# Editing an antibody Fv against a HicB-like antitoxin

The target was a HicB-like antitoxin domain-containing protein from *Fructobacillus*.

Target sequence: MDKEIEFVMSYPVVIHQEDDMFWASVPDVPSAFTTGATVEEILVKIKEAIELALSTTLVVPEPTKFSGVDAEDGFVQMVTVSLIDYLRASSKTIRKNVTVPSYLSELAKKNGDNVSEILTKALEKRYGIG

Starting Fv, with heavy (HC) and light (LC) chains each numbered sequentially: VH: QVQLVQSGAEVKKPGASVKLSCKASGYTFTSGNINWVRQAPGQGLEWIGRINPRNGKTSYAQKFQGRATLTADESTSTAYMELSSLRSEDTAVYFCARRGRGGPNRGFAYWGQGTLVTVSS VL: DIQMTQSPSSLSASVGDRVTITCRASQSIYAWLNWYQQKPGKAPKLLIYAASRLQSGVPSRFSGSGSGTDFTLTISSLQPEDFATYYCQQSFIVPRTFGQGTKVEIK

Backbone model:
């Protein structure tokens, strides 16, 4: 059974109507903010804004519990985001020195295998990514 | 430009009531709550309550429940706070305030100038 | 109700000093914390919202940090106009509650 790490987070999004538009803000991710003509539009846009904001940091904020949020003159919608694609896009390739049995190294060489690619896929599978 | 302009200072005797006003401009009055905050001389800030001008829904701090009454008049873009059974400890500057644009997590970005209420015999 | 406790109640500092004010909530308020500056005879002025976001028009020497129960307002290089009283305030639940204030005075 593969070990799985979930990078799926649900954040409360506060939505209200002002100036004939819907406004969405994310208390736990203050840089995530958008406006739009419909709730459906802003939910798509705010999901993208959260994913972008979180992809630029190493720390993922703890989501506020839905039942604790005071929305004042608006309402709360939980928005689920997946961080895996942003982590992949923001990561740089680094060099790692590893030791492998020589017969495996020779087999990979004979078959034209990309060892870095194989290692990357194995790590992704090990952590349930991908 | 959001502005909140409050009524002038009041001097009252213990047991009386006072009704303060907060006229809003520069935004759609029904788009956000009006909050009321007071500050006794030399003391900190104390939230009294808020009103949603669109539907009249109110919330009060327990200390003021039953003594404070918040109302709003959409036609004049004016919120009101009435405080009854005044005591000397109700002497304070009373502010109205509105959250910043973009939601309740924006804090009170807009404040009235404050109204001094003095309760003395 | 959520109690907000500020520390210190007052401090003396010189122009150019780094000033740190802390605020503690009696229960988690996540990132729903605001900071205000108030000068005598004036209404409070919003500095920081959502624990760490700088309000428009506020100088960048002000910053906020923290989440959960422990929060900090920092002034990186105190200016003459920064001598004032500072308040934290939670916006997580009703009733809204403020810290007791921190007075920053000239040394």
């Amino acid at each position: 059974m593969d070990k799985e790490i979930e990078f799926v987070m649900s954040y409360p999004v506060v939505i209200h109507q002002e100036d004939d538009m819907f406004w969405a803000s994310v208390p736990d991710v203050p840089s995530a903010f958008t406006t739009g003509a419909t709730v459906e539009e802003i939910l798509v846009k705010i999901k993208e804004a959260i994913e972008l904001a979180l992809s630029t940091t190493l720390v993922v904020p703890e989501p506020t519990k839905f039942s604790g949020v005071d929305a004042e003159d608006g309402f709360v919608q939980m928005v689920t985001v997946s961080l895996i694609d942003y982590l992949r896009a923001s990561s740089k390739t680094i060099r790692k020195n590893v030791t492998v049995p020589s017969y495996l190294s020779e087999l990979a060489k004979k078959n034209g295998d990309n060892v870095s690619e194989i290692l990357t896929k194995a790590l992704e599978k090990r952590y349930g990514i991908g | 430009q959001v502005q909140l302009v409050q009524s002038g200072a009041e001097v009252k005797k213990p047991g009386a009531s006072v009704k303060l006003s907060c006229k809003a401009s520069g935004y759609t009055f029904t788009s956000g709550n009006i909050n009321w905050v007071r500050q006794a001389p030399g003391q900190g800030l104390e939230w009294i309550g808020r009103i949603n001008p669109r539907n009249g829904k109110t919330s009060y701090a327990q200390k003021f429940q039953g003594r404070a009454t918040l109302t709003a008049d959409e036609s004049t873009s004016t919120a009101y706070m009435e405080l009854s059974s005044l005591r000397s400890e109700d002497t304070a500057v009373y502010f109205c305030a509105r959250r910043g644009r973009g939601g309740p997590n924006r804090g009170f970005a807009y404040w009235g100038q404050g109204t001094l209420v003095t309760v003395s015999s | 109700d959520i109690q907000m406790t500020q520390s210190p109640s007052s401090l003396s500092a010189s122009v150019g000093d780094r000033v740190t004010i802390t605020c503690r909530a009696s229960q988690s308020i996540y990132a729903w914390l605001n900071w205000y500056q108030q000068k005598p005879g004036k209404a409070p002025k919003l500095l920081i919202y959502a624990a760490s976001r700088l309000q428009s028009g506020v100088p960048s020497r002000f910053s906020g940090s923290g989440s959960g129960t422990d929060f900090t307002l920092t002034i990186s290089s105190l200016q003459p106009e920064d001598f004032a009283t500072y308040y934290c305030q939670q916006s997580f639940i009703v009733p809204r509650t403020f810290g007791q204030g921190t007075k920053v005075e000239i040394k």

Nothing was measured in the laboratory: all structures and outcomes were computational predictions.

## HC N33R

HC N33, in CDR-H1, only grazed target E72 and D73. With arginine there, the design was predicted to bind far worse than the start. No reliable pose emerged, so contacts could not explain why a positive charge failed beside two acids.

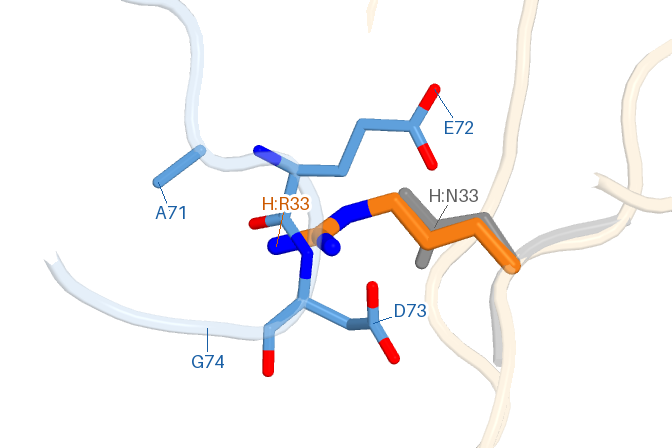
HC N33R laid onto the earlier pose near target E72 and D73, with the old side chain gray, the new one orange and target residues blue. Only one of the repeated predictions is pictured each time, with dashes for its possible hydrogen bonds; some don't hold up in repeat predictions, and the text doesn't count them.

## HC P104V / LC W32I

HC P104, in CDR-H3, rested against target V14, A71 and E72. LC W32, in CDR-L1, contacted target P27 and V69 and hydrogen-bonded to T64. The design ranked about level with the start, which remained the current lead. Valine kept the V14 and E72 contacts, while isoleucine merely brushed P27 and T64. In this pose, neither ring appeared essential.

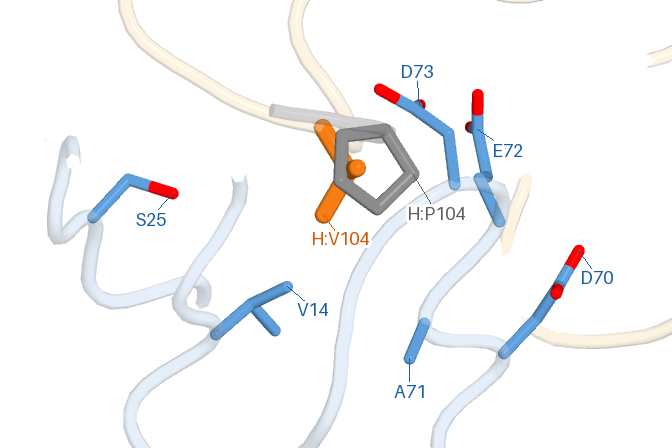
HC P104V with target V14, A71 and E72.

## HC R50Y / LC Y30Q

HC R50, in CDR-H2, formed salt bridges with target D70 and E72, and LC Y30, in CDR-L1, lay against target E62, P63 and T64. Predicted affinity decreased, and the complex could not be modelled with confidence. Neutral tyrosine cannot replace those salt bridges, a plausible cause, although the edits were not separated.

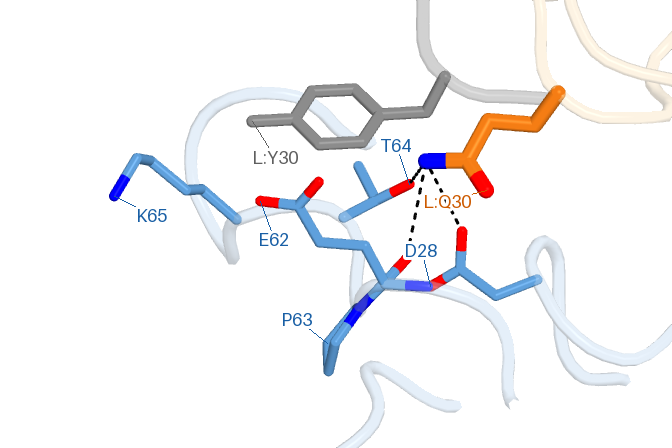
LC Y30Q with target E62, P63 and T64.

## HC S31L / LC I93V

HC S31, in CDR-H1, contacted target E18, while LC I93, in CDR-L3, lightly touched target G68 and D70. This design was a better predicted binder and became the current lead.

Leucine lay against target Q17, and valine remained peripheral. Elsewhere, HC P104 traded target V14 for F33, LC V94 reached target D70, and HC R50 lost its salt bridge to target E72. The gain may have come from this rearrangement, and neither edit could be credited alone.

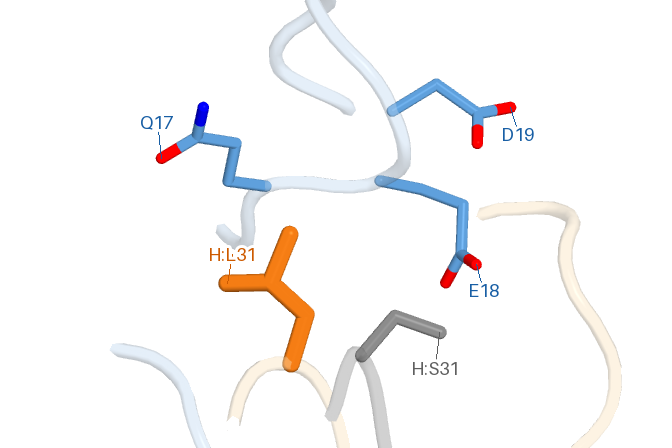
HC S31L with target Q17, E18 and D19.

## HC G103P / LC S91D

HC G103, in CDR-H3, skimmed target H16, W23 and S25, and LC S91, in CDR-L3, had no consistent contact. The predicted effect was positive, and both edits joined the current lead.

The pose shifted. Proline settled against target W23, F33 and T35, whereas the aspartate made no lasting contact. HC N105 gained contact with target W23 and a hydrogen bond to S25. HC R50 recovered its salt bridge to target E72, while HC R99 lost one to target E18. Proline probably gave the aromatic patch a compact nonpolar partner and stiffened the loop, though an indirect contribution from LC D91 remained possible.

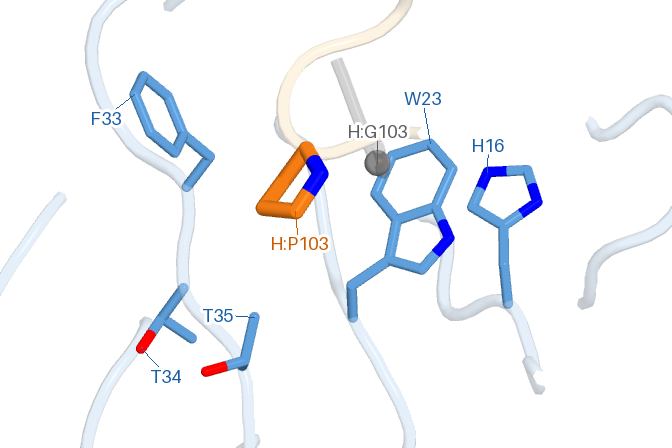
HC G103P with target W23, F33 and T35.

## HC P103G / LC F92Y

HC P103 sat on target W23, F33 and T35, and LC F92, in CDR-L3, now contacted target P27. The design ranked worse than the current lead. Glycine barely reached target H16 and W23, and HC R50 again lost its salt bridge to target E72. Tyrosine gained a hydrogen bond to target T64. The result was consistent with a need for proline's packing, but the tyrosine could also have contributed.

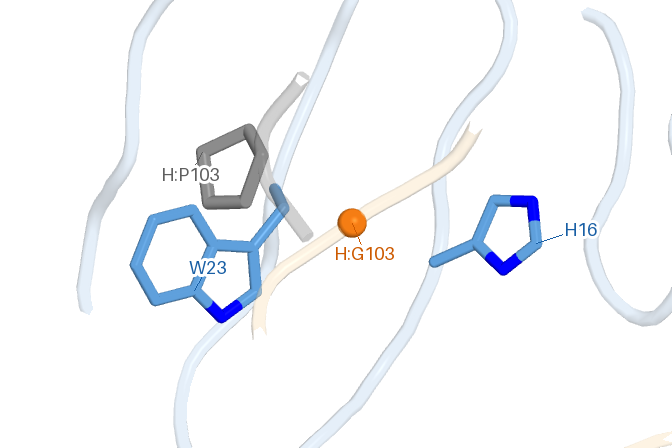
HC P103G near target H16 and W23, with the old binder laid onto the new pose.

## HC L31A

In the shifted pose, HC L31 only brushed target Q17, E18, D19 and D73. Shortening it to alanine left predicted affinity essentially unchanged, and leucine was retained. Alanine made faint contact with E18 and D73, suggesting that this position now contributed little.

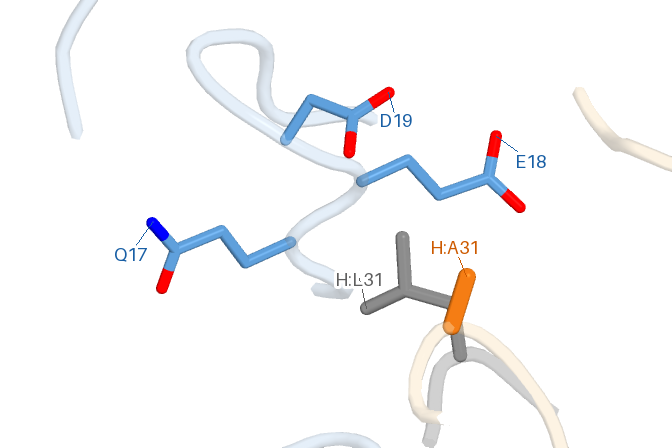
HC L31A with target Q17, E18 and D19.

## HC P103Y

This edit replaced only the proline that contacted target W23, F33 and T35. The result was a far poorer predicted binder. Tyrosine still met W23 and F33 but not T35. HC N105 lost its packing against target W23, and HC R99 its salt bridge to target E72. Together with the glycine design, this suggested that the site favored proline's compact shape and constrained backbone over either flexibility or aromatic bulk.

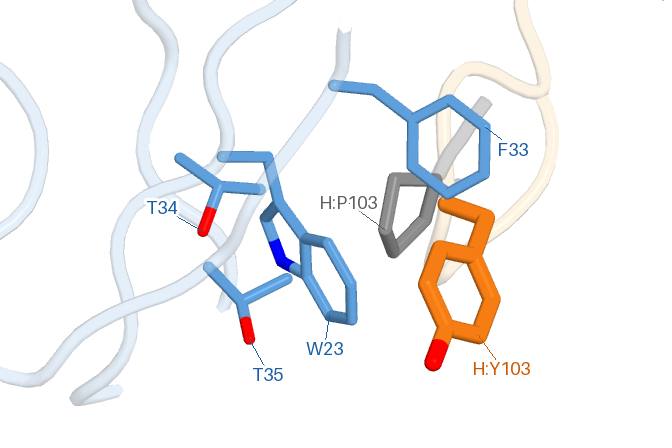
HC P103Y with target W23, F33 and T35.

## HC N105P

HC N105, in CDR-H3, leaned on target W23 and hydrogen-bonded to S25. The predicted effect of proline was neutral, and the edit was not kept. Proline packed against both residues, which may have offset the lost hydrogen bond.

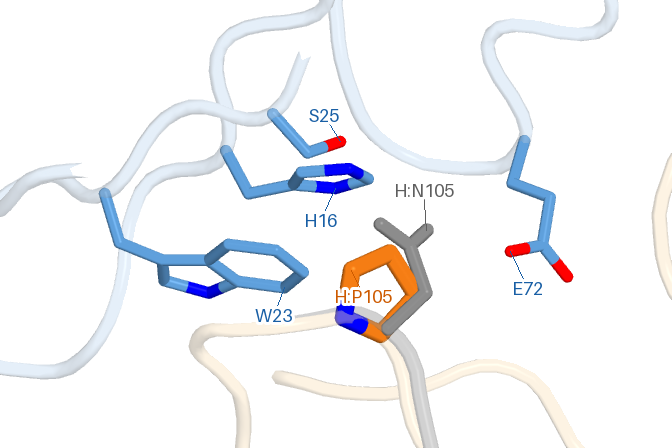
HC N105P with target W23 and S25.

## LC Y30R

In the current lead, LC Y30 contacted target D28 and P30, hydrogen-bonding to D28 and to the backbone of E62. Predicted affinity increased with arginine, and this design became the current lead. Arginine preserved the packing against D28 and P30 and formed a salt bridge with D28. Its long aliphatic stem likely stood in for the ring, while its positive tip better complemented the carboxylate.

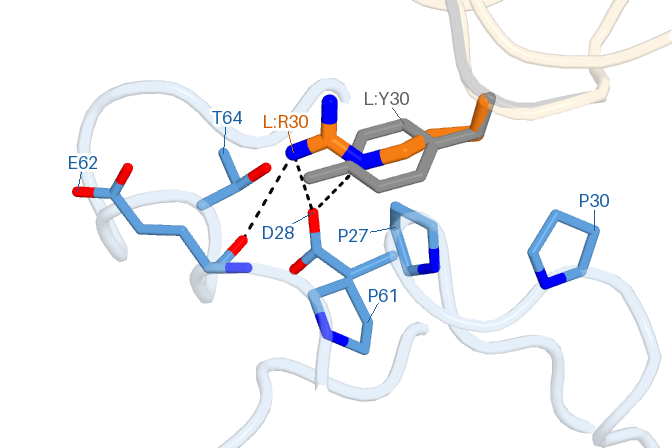
LC Y30R with target D28, P30 and E62.

## LC W32V/R96H

LC W32 covered target P27 and P30 and hydrogen-bonded to the P27 backbone. LC R96, in CDR-L3, formed a salt bridge with target D70. The design was predicted to bind far worse. Valine made no persistent contact, and histidine only grazed target D70 and E72.

Either loss could have been responsible. LC W32I had been tolerated in a paired edit before the pose shifted, so either the tryptophan had become more important or much of the cost probably lay with LC R96H.

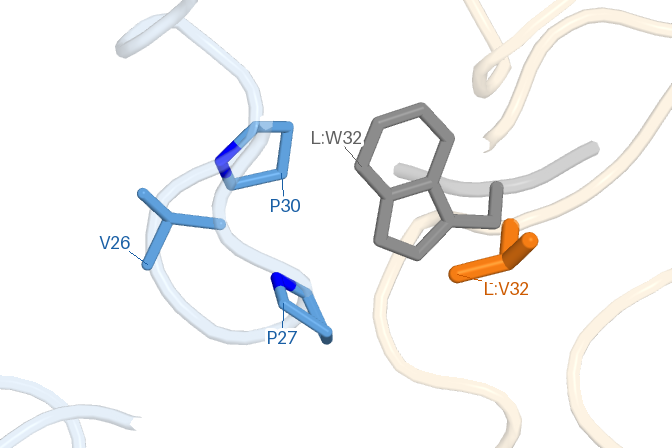
LC W32V with target V26, P27 and P30.

## HC N33A / LC R53Y

HC N33 lightly touched target E72 and D73, and LC R53, in CDR-L2, lay against target F33. The design ranked about the same as the current lead and was not adopted. Alanine contacted E72, and tyrosine maintained the F33 contact, suggesting that LC position 53 supplied packing surface more than charge.

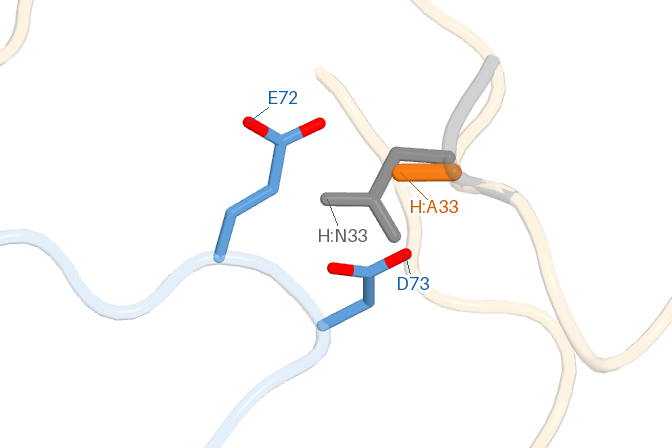
HC N33A with target E72 and D73.

## HC N33R / LC R53L

The same two residues, HC N33 beside target E72 and D73 and LC R53 on target F33, became arginine and leucine. The predicted effect was negative.

Arginine contacted E72 and hydrogen-bonded to its backbone but formed no salt bridge. Leucine lost F33, and LC D91 came close to the like-charged target E72. Because HC N33R alone had also ranked poorly, its bulk may have disturbed this acidic region, although the leucine could have shared the blame.

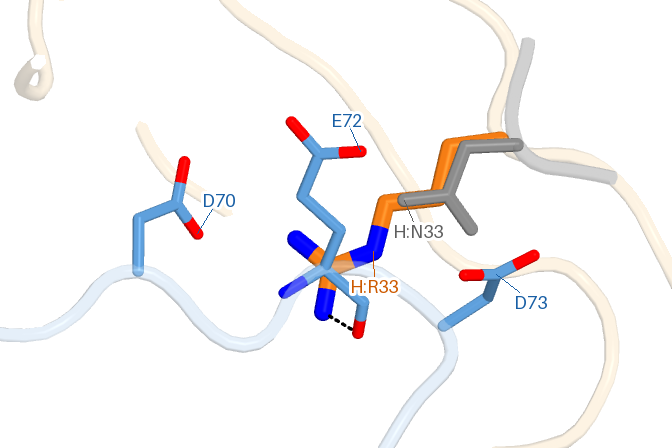
HC N33R with target D70, E72 and D73.

## HC N33A

Here HC N33, at the fringe of target E72 and D73, was the only residue edited. The design was predicted to bind about as well as the current lead, which stayed unchanged. Alanine rested on E72 and made a backbone hydrogen bond to D73. HC L31 also reached target E18, and HC N52 target D73, but the added contacts brought no evident benefit.

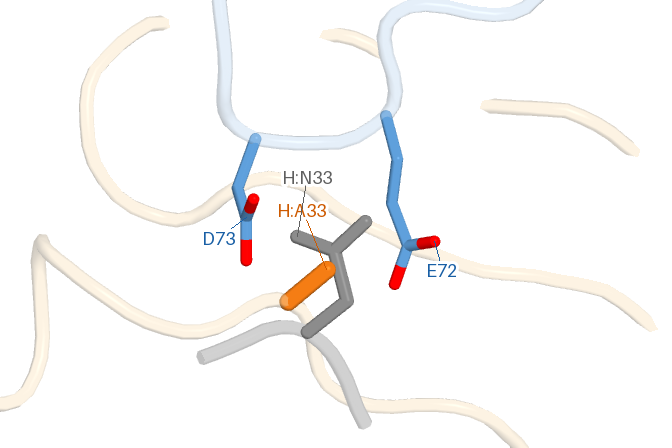
HC N33A beside target E72 and D73.

## HC G102D/P104Y

In CDR-H3, HC G102 skimmed target E18 and W23, and HC P104 contacted target F33. The pair produced a poorer predicted binder and was dropped. Tyrosine kept F33, and aspartate scarcely touched W23. However, HC P103 lost target F33 and HC N105 lost target W23. Added bulk may have distorted the loop, or the aspartate may have been repelled by target E18.

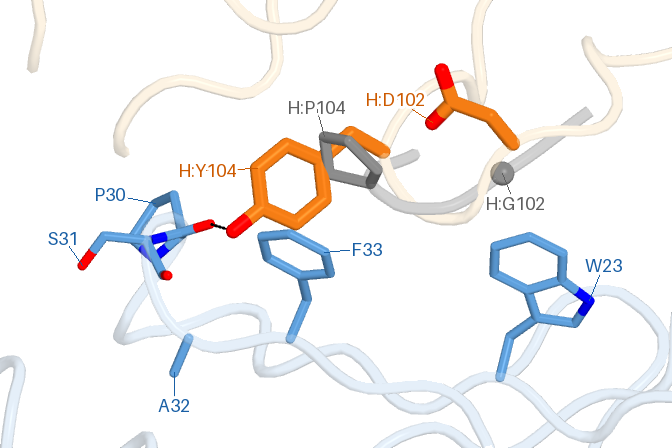
HC G102D/P104Y with target W23, P30 and F33.

## The final design and what the predictions favored

The best design was the one produced by LC Y30R, carrying HC S31L/G103P and LC Y30R/S91D/I93V. It ranked far better than the start, and its interface was predicted with moderate confidence.

Final sequence: VH: QVQLVQSGAEVKKPGASVKLSCKASGYTFTLGNINWVRQAPGQGLEWIGRINPRNGKTSYAQKFQGRATLTADESTSTAYMELSSLRSEDTAVYFCARRGRGPPNRGFAYWGQGTLVTVSS VL: DIQMTQSPSSLSASVGDRVTITCRASQSIRAWLNWYQQKPGKAPKLLIYAASRLQSGVPSRFSGSGSGTDFTLTISSLQPEDFATYYCQQDFVVPRTFGQGTKVEIK

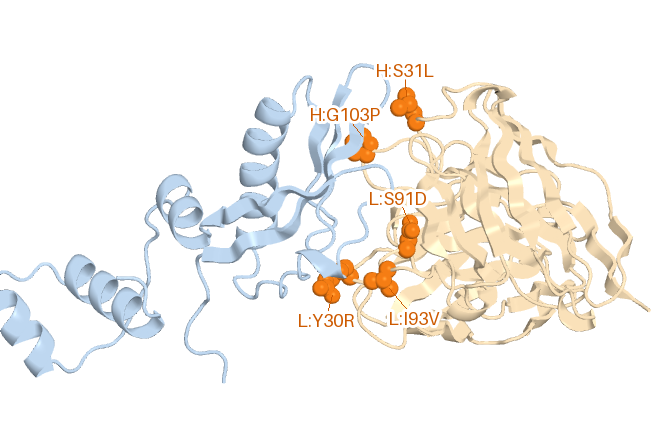
The final complex, with the target pale blue, the binder pale orange and side chains that differ from the start as orange spheres.

The predictions favored a compact, constrained CDR-H3 against target W23, F33 and T35. Proline at HC 103 was the clearest preference, with HC P104 adding contact to F33 and either asparagine or proline at HC 105 meeting target W23 and S25.

Around this patch, the models paired arginines with target acids: HC R50 with D70 and E72, HC R99 with E72, HC R101 with E18 and D19, LC R96 with D70, and LC R30 with D28. Only the last was isolated by a single edit. Aromatic LC W32 and F92 covered target P27, and arginine or tyrosine at LC 53 reached target F33.

The predictions disfavored arginine at HC 33 and tyrosine at HC 103. Paired edits also argued, less directly, against glycine at HC 103, acid or bulk on either side of it, and removing the charge of HC R50 or LC R96.